Substitutions in a minibinder against a DUF6036 domain-containing protein

The target was a DUF6036 domain-containing protein from the Bacteroidota/Chlorobiota group.

Target sequence: MILHQDFKELLELLDKNQVEYLIVGAFALGFYGNPRTTGDIDIWINISKENARQMVKTFEEFGISSLGYSEKDFMDKDVVVQIGVVPVRIDILTGISGVEFNEAYKNREEKTINEVTLKYLSREDFIKNKLASGRKKDLADIETILTTRDKK

Starting binder sequence: SELERIIEVIEPIIRALNDILFVLVRKRKREGSLSEEEQRMFDVLLKIYEELKAIKKELEEIAKQ

Predicted structure:
């Protein structure tokens, strides 16, 4: 898997600033099976004052502070901050269905790609999330993760 | 309501401005600068973006009442 340079830079900054995050969604499914071409990344972050401050700092270093993000944008439950455009679309989430952040973070998987360590939702928590969502495409994603082997 | 309809018209415009501004910001970061034309475009679009976001926020507050 090759990371778009903007995704690589964002992920490096998240780590540098010690943001607690997990990659979820279609990008995360790519770690478990046949990755689809995607121009977006979904990043689930923990809700805390410290993490929100670190997110604002990350966005400043990423160069998008002029687009007007504050700590408040990362503190509310069930928030989605959407930035960018294909092939670099970034969604920052403060919640997903069926899974609690602190437990998912303890169970997280990590993989190094292009010298960046990526933190992503575990296989089990991915299945929990998709079952809780209950959409038809989510059931297909479960089938993919259950019937394919991880690729390195 | 008419307020909700106005917000629905403004939202895609804010999104389009965000998209263009993001591309310009990432280009500036990657290349060190923008051309004079690109910088002027950035300054104008950023001002419109900030004003529309502020207007949207005010309309949303009115709609809550």
């Amino acid at each position: 898997m090759i990371l778009h340079q903007d995704f690589k830079e964002l992920l490096e900054l998240l780590d540098k600033n010690q943001v607690e995050y997990l990659i979820v969604g279609a990008f995360a499914l790519g770690f478990y099976g046949n990755p689809r071409t995607t121009g977006d990344i979904d990043i689930w972050i923990n809700i805390s004052k410290e993490n929100a401050r670190q997110m604002v700092k990350t966005f400043e270093e990423f160069g998008i502070s002029s687009l007007g993000y504050s700590e408040k944008d990362f503190m509310d439950k069930d928030v989605v901050v959407q930035i960018g455009v294909v092939p670099v679309r970034i969604d920052i989430l403060t919640g997903i269905s069926g899974v609690e952040f602190n437990e998912a973070y303890k169970n997280r998987e990590e993989k190094t790609i292009n010298e960046v360590t990526l933190k992503y939702l575990s296989r089990e928590d991915f299945i929990k999330n998709k079952l809780a969502s209950g959409r038809k495409k989510d059931l297909a994603d479960i089938e993919t993760i259950l019937t394919t082997r991880d690729k390195k | 309501s008419e307020l909700e309809r106005i917000i629905e018209v403004i939202e895609p415009i804010i999104r389009a401005l965000n998209d263009i501004l993001f591309v310009l910001v990432r280009k500036r970061k990657r290349e060190g600068s923008l051309s004079e034309e690109e910088q002027r475009m950035f300054d104008v679009l950023l001002k419109i973006y900030e004003e529309l976001k502020a207007i949207k926020k005010e309309l949303e507050e009115i709609a809550k009442q």

All structures and binding effects described here were computed, and none was measured.

1. The substitution L46H, in the binder's second helix, replaced a leucine that lay against target S66. The variant was predicted to bind far better than the starting design and became the reference. Histidine kept the contact and added a hydrogen bond to the S66 backbone, while binder F22 reached target L67. A ring able to both pack and hydrogen-bond probably suited this polar spot better than leucine.

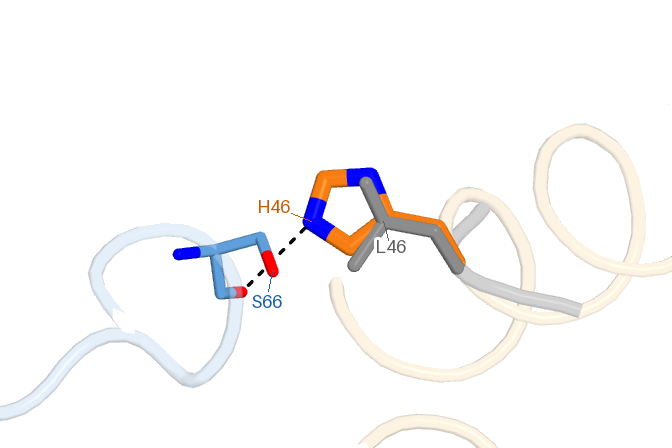
L46H beside target S66, with the old side chain in gray, the new one in orange and target residues in blue. Only one of the repeated predictions is pictured each time, with dashes for its possible hydrogen bonds; the discussion ignores those that don't recur across predictions.

2. N18Q lengthened a first-helix side chain that hydrogen-bonded to target Y69. Predicted affinity decreased, and the reference stayed as it was. Glutamine still bonded to Y69, but binder R15 lost its hydrogen bond to the backbone of target Q82. The extra methylene may have disturbed the neighboring contacts.

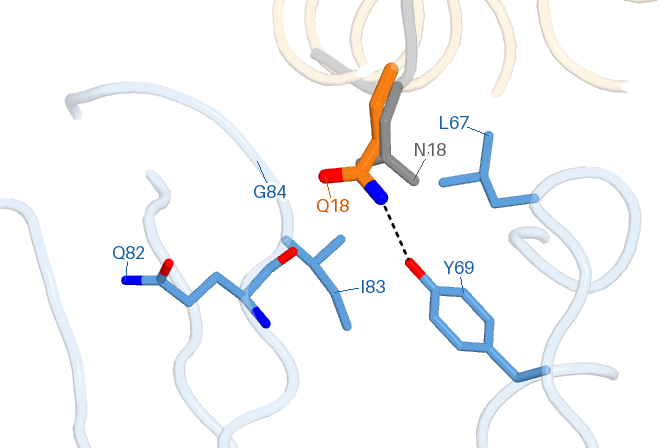
N18Q with target L67, Y69 and Q82.

3. In the second helix, K53R exchanged a lysine that hydrogen-bonded to the backbone of target L67. Predicted binding was essentially unchanged, so lysine was retained. Arginine kept that bond, added one to the backbone of target G68 and rested against that residue. Either long, basic side chain seemed adequate, and the extra contacts brought no evident benefit.

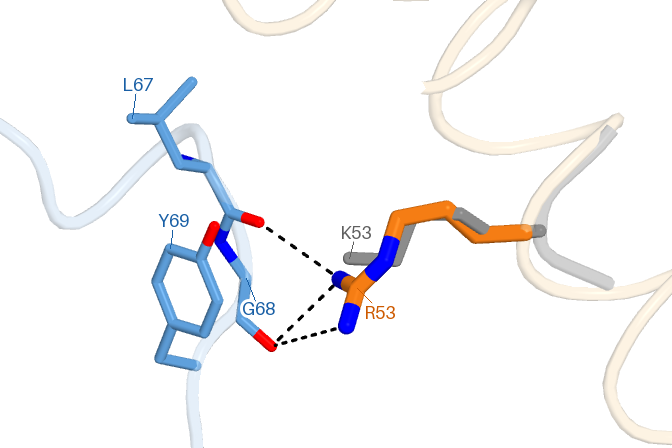
K53R with target L67, G68 and Y69.

4. F22Y added a hydroxyl to a first-helix ring nestled among target F62, I64, L67, I83, G84 and V88. This was a predicted gain, and the variant became the reference. Tyrosine kept all those contacts except V88 and hydrogen-bonded to target D6. Binder V23 also met target V85, although binder K29 lost its salt bridge to target E9. The likely advantage was that the ring still filled a hydrophobic patch while its hydroxyl found a partner at the edge.

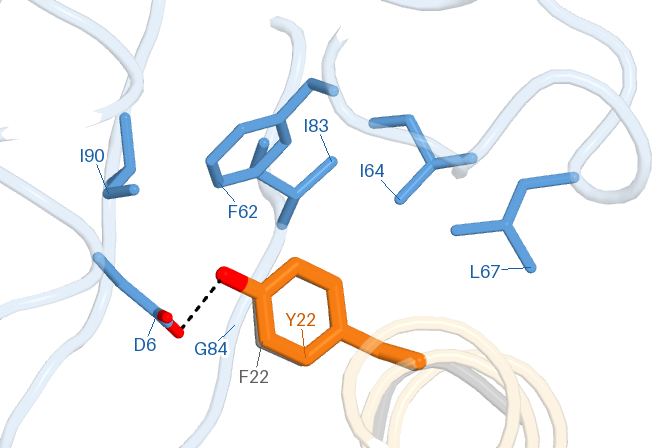
F22Y with target D6, F62, I64, L67, I83 and G84.

5. R26E reversed the charge of a first-helix arginine that formed salt bridges with target D6 and E9, lay against F62 and hydrogen-bonded to its backbone. The variant was predicted to bind far worse and was set aside. It could not be placed reliably on the target, so its contacts were unknown. A carboxylate facing two acidic residues would plausibly have replaced attraction with repulsion.

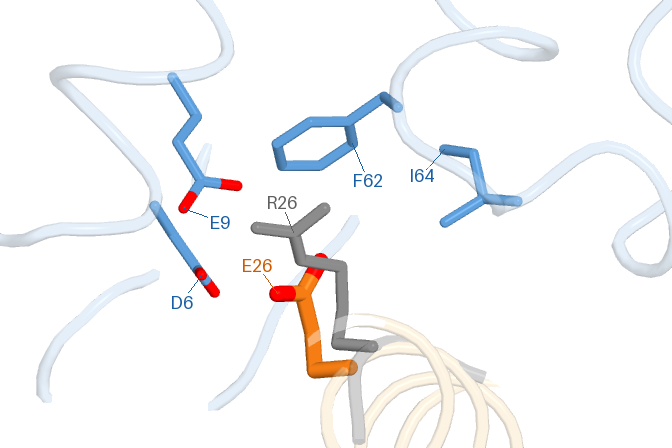
R26E, laid onto the earlier design's pose, with target D6, E9, F62 and I64.

6. Y49F removed the hydroxyl from a second-helix tyrosine that touched target L67 and hydrogen-bonded to its backbone. The substitution was expected to reduce affinity and was not kept. Phenylalanine preserved the packing but could not make the bond, and binder N18 lost its own bond to target Y69. The hydroxyl probably helped secure this stretch of the target.

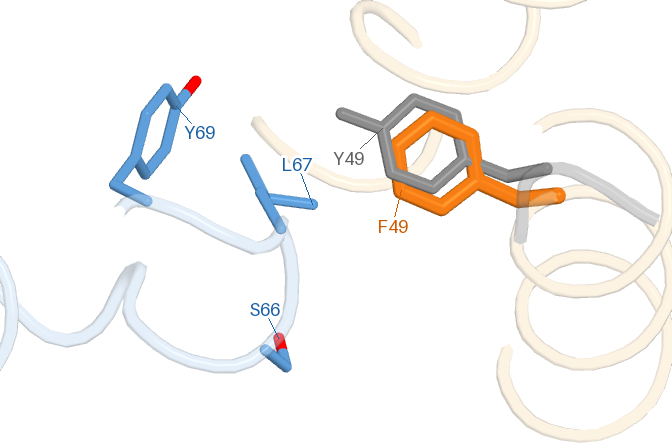
Y49F with target S66, L67 and Y69.

7. N18S shortened the asparagine that hydrogen-bonded to target Y69. The result was a predicted loss, and asparagine stayed. Serine only grazed target L67, Y69 and Q82, apparently too short to make the bond. Together with the glutamine variant, this suggested that the position was sensitive to length in both directions.

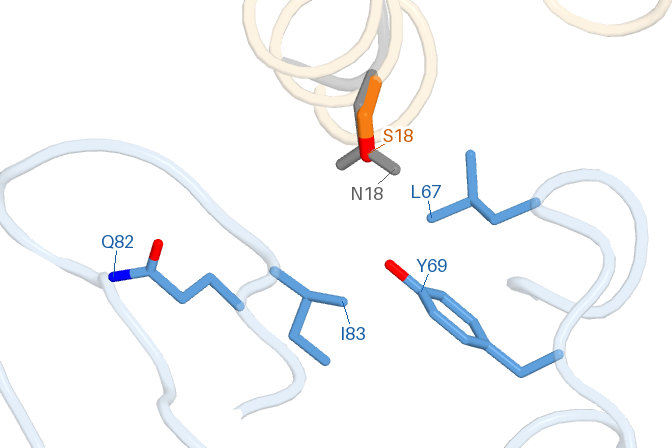
N18S with target L67, Y69, Q82 and I83.

8. R30Y replaced a binder arginine in the first helix that only brushed target D6. The variant was inferior by the score and was dropped. Tyrosine settled against target Q5, a gain in contact that did not explain the outcome. Losing a positive charge near the acidic D6 was one possible cause.

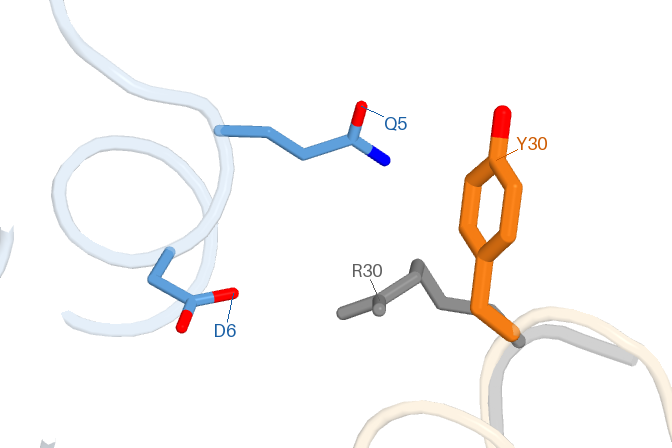
R30Y with target Q5 and D6.

9. D19I altered a first-helix aspartate that touched target V85 and, in the reference, formed a salt bridge with target R89. Predicted affinity decreased sharply, leaving the reference in place. Isoleucine still touched V85, but the salt bridge was gone, as was the contact between binder V23 and V85. Despite the hydrophobic neighbor, charge pairing appeared to matter more here than a greasy side chain.

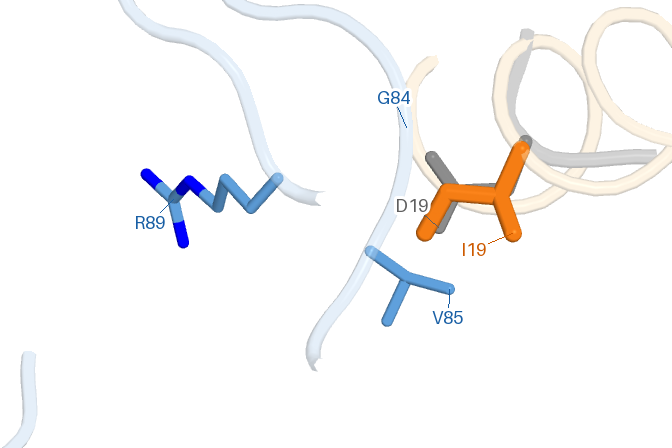
D19I with target G84, V85 and R89.

10. R26L put an uncharged residue in place of the arginine that engaged target D6, E9 and F62. This variant was predicted to bind much worse and was discarded. Leucine hardly reached D6 or F62, and binder Y22 lost its bond to D6. Binder K29 picked up a salt bridge to E9 and a bond to the F62 backbone, evidently without compensating. Since leucine carried no charge, repulsion alone could not account for both losses at this position, and arginine's own interactions were probably needed.

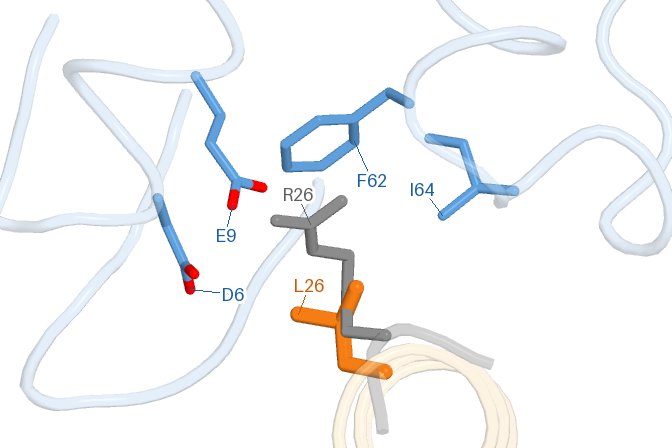
R26L with target D6, E9, F62 and I64.

11. Y22R exchanged the binder tyrosine that bonded to target D6 and sat among F62, I64, L67, I83 and G84. A large predicted loss followed, so tyrosine remained. No dependable binding arrangement emerged. The substitution presumably removed the ring's packing and also forced a charge into mostly nonpolar surroundings.

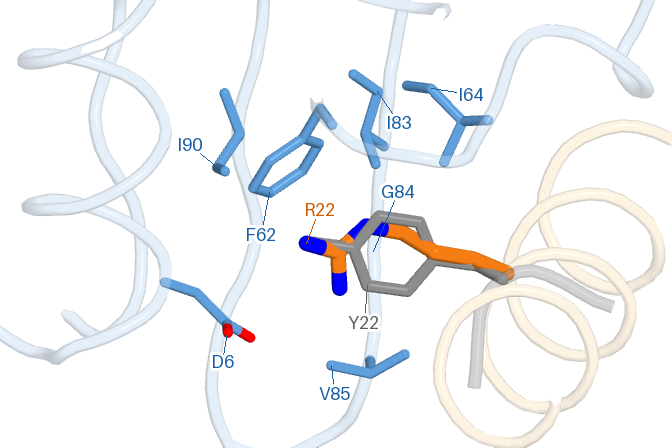
Y22R with target D6, F62, I64, I83 and G84.

12. Y22S placed a small polar residue at the same site, where the ring had covered the target's hydrophobic patch. Predicted affinity decreased, though less than with arginine, and the variant was not adopted. Serine touched only target I83 and bonded to the G84 backbone. Nearby contacts shifted: binder N18 took over from R15 at target Q82, and binder L21 left target L67. Serine probably left the patch underfilled, and its hydroxyl made no bond to D6.

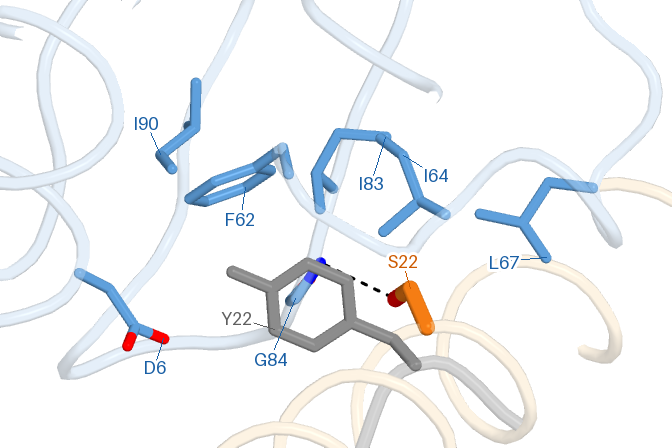
Y22S with target D6, F62, I64, L67, I83 and G84.

13. V25Y enlarged a first-helix valine that rested on target I64. The variant was far inferior by the score and was not carried forward. Tyrosine contacted target G63, I64 and S66 and hydrogen-bonded to S66, while binder N18 reached target L67. These added contacts did not explain the loss, although the rigid ring may have been too bulky for a comfortable fit.

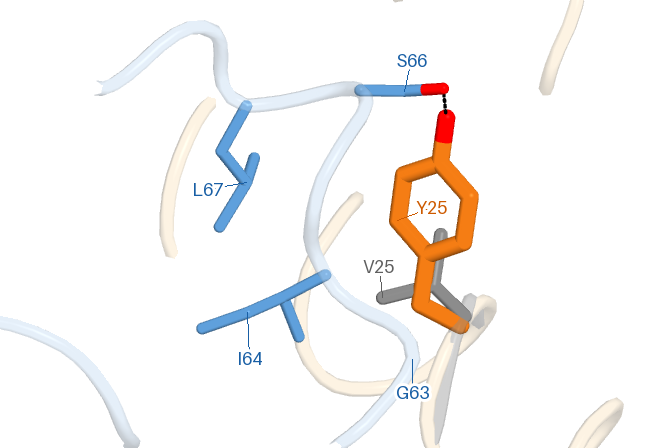
V25Y with target G63, I64, S66 and L67.

14. R15Y replaced a first-helix arginine that lay along target Q82 and bonded to its backbone, close to the likewise positive target R89. The substitution was expected to reduce affinity, and arginine was kept. Tyrosine made no lasting contact with the target. The hold on Q82 seemed to be worth more than any relief from charge repulsion.

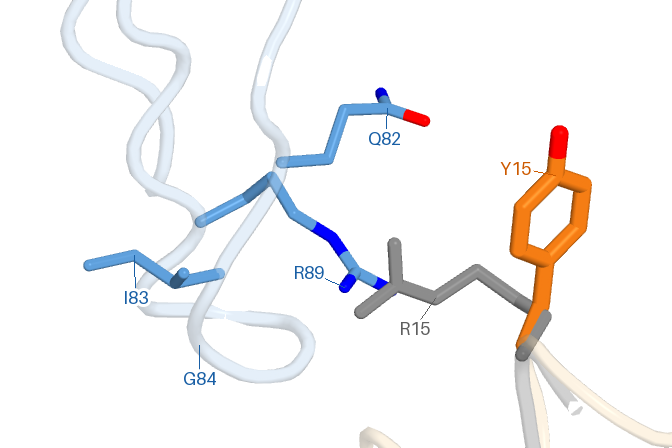
R15Y with target Q82, I83, G84 and R89.

15. V25L added one carbon to the binder valine that touched target I64. Predicted affinity increased, and this variant became the reference. Leucine spanned target I64, S66 and L67, and binder N18 gained contact with L67. It probably filled the hydrophobic space beyond valine's reach without the bulk of tyrosine. Leucine also generally favors helices more than valine does.

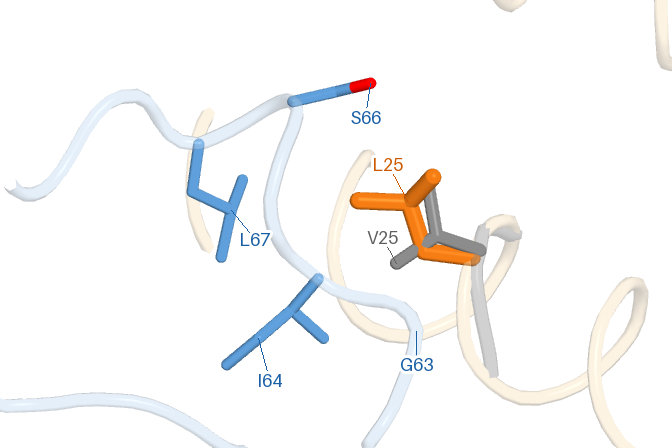
V25L with target G63, I64, S66 and L67.

16. L25I moved the branch point of the binder leucine that contacted target I64, S66 and L67. The variant was predicted to bind worse, so leucine stayed. Isoleucine kept I64 and L67 but missed S66, and binder N18 lost contact with L67, although binder K53 gained a bond to the backbone of target G68. Because the two residues are isomers, shape was the likely cause, with branching near the backbone less suitable here.

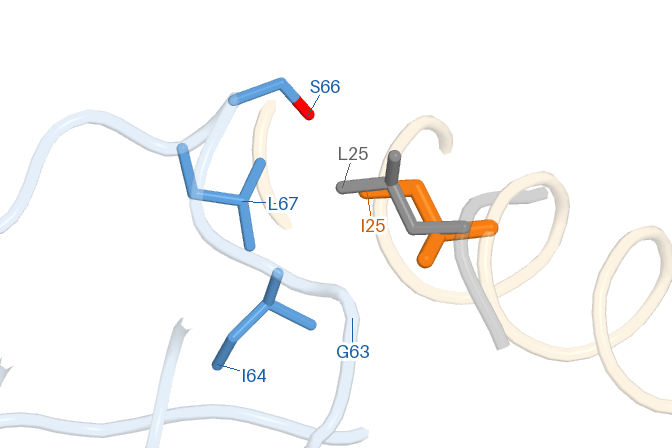
L25I with target G63, I64, S66 and L67.

The best design overall was variant 15, which carried L46H, F22Y and V25L. It had a confidently modelled interface and was predicted to bind far better than the starting design.

Final binder sequence: SELERIIEVIEPIIRALNDILYVLLRKRKREGSLSEEEQRMFDVLHKIYEELKAIKKELEEIAKQ

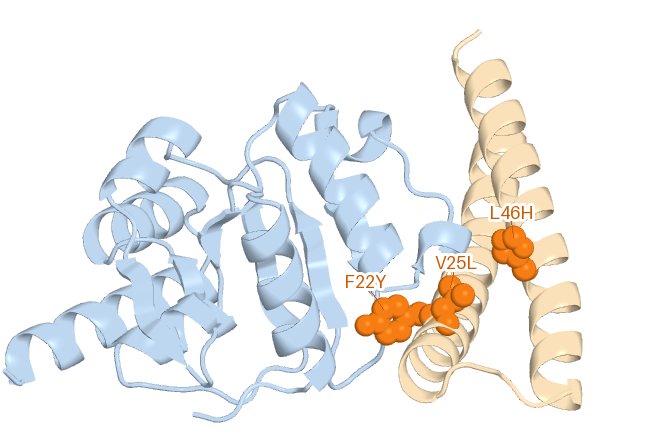
The final complex, with the target in pale blue, the binder in pale orange and the side chains changed by L46H, F22Y and V25L as orange spheres.

The predictions favored a hydrophobic center surrounded by well-matched polar contacts. At the center, binder Y22 covered target F62, I64, L67 and I83 while bonding to D6, and binder L25 fitted against I64, S66 and L67. Around it, they favored arginine at binder position 26 for target D6 and E9, aspartate at 19 for target R89, asparagine at 18 for target Y69, and arginine at 15 for target Q82. From the second helix, the target's S66 and L67 backbone was best served by hydrogen-bonding side chains: histidine at 46, tyrosine at 49, and either lysine or arginine at 53.

The predictions argued most strongly against removing the charge pairs at binder positions 19 and 26, putting arginine at 22, or putting tyrosine at 25. Serine at 22, a β-branched residue at 25, a longer or shorter side chain at 18, phenylalanine at 49 and tyrosine at 15 or 30 were also disfavored. Additional contacts alone did not reliably improve predicted binding.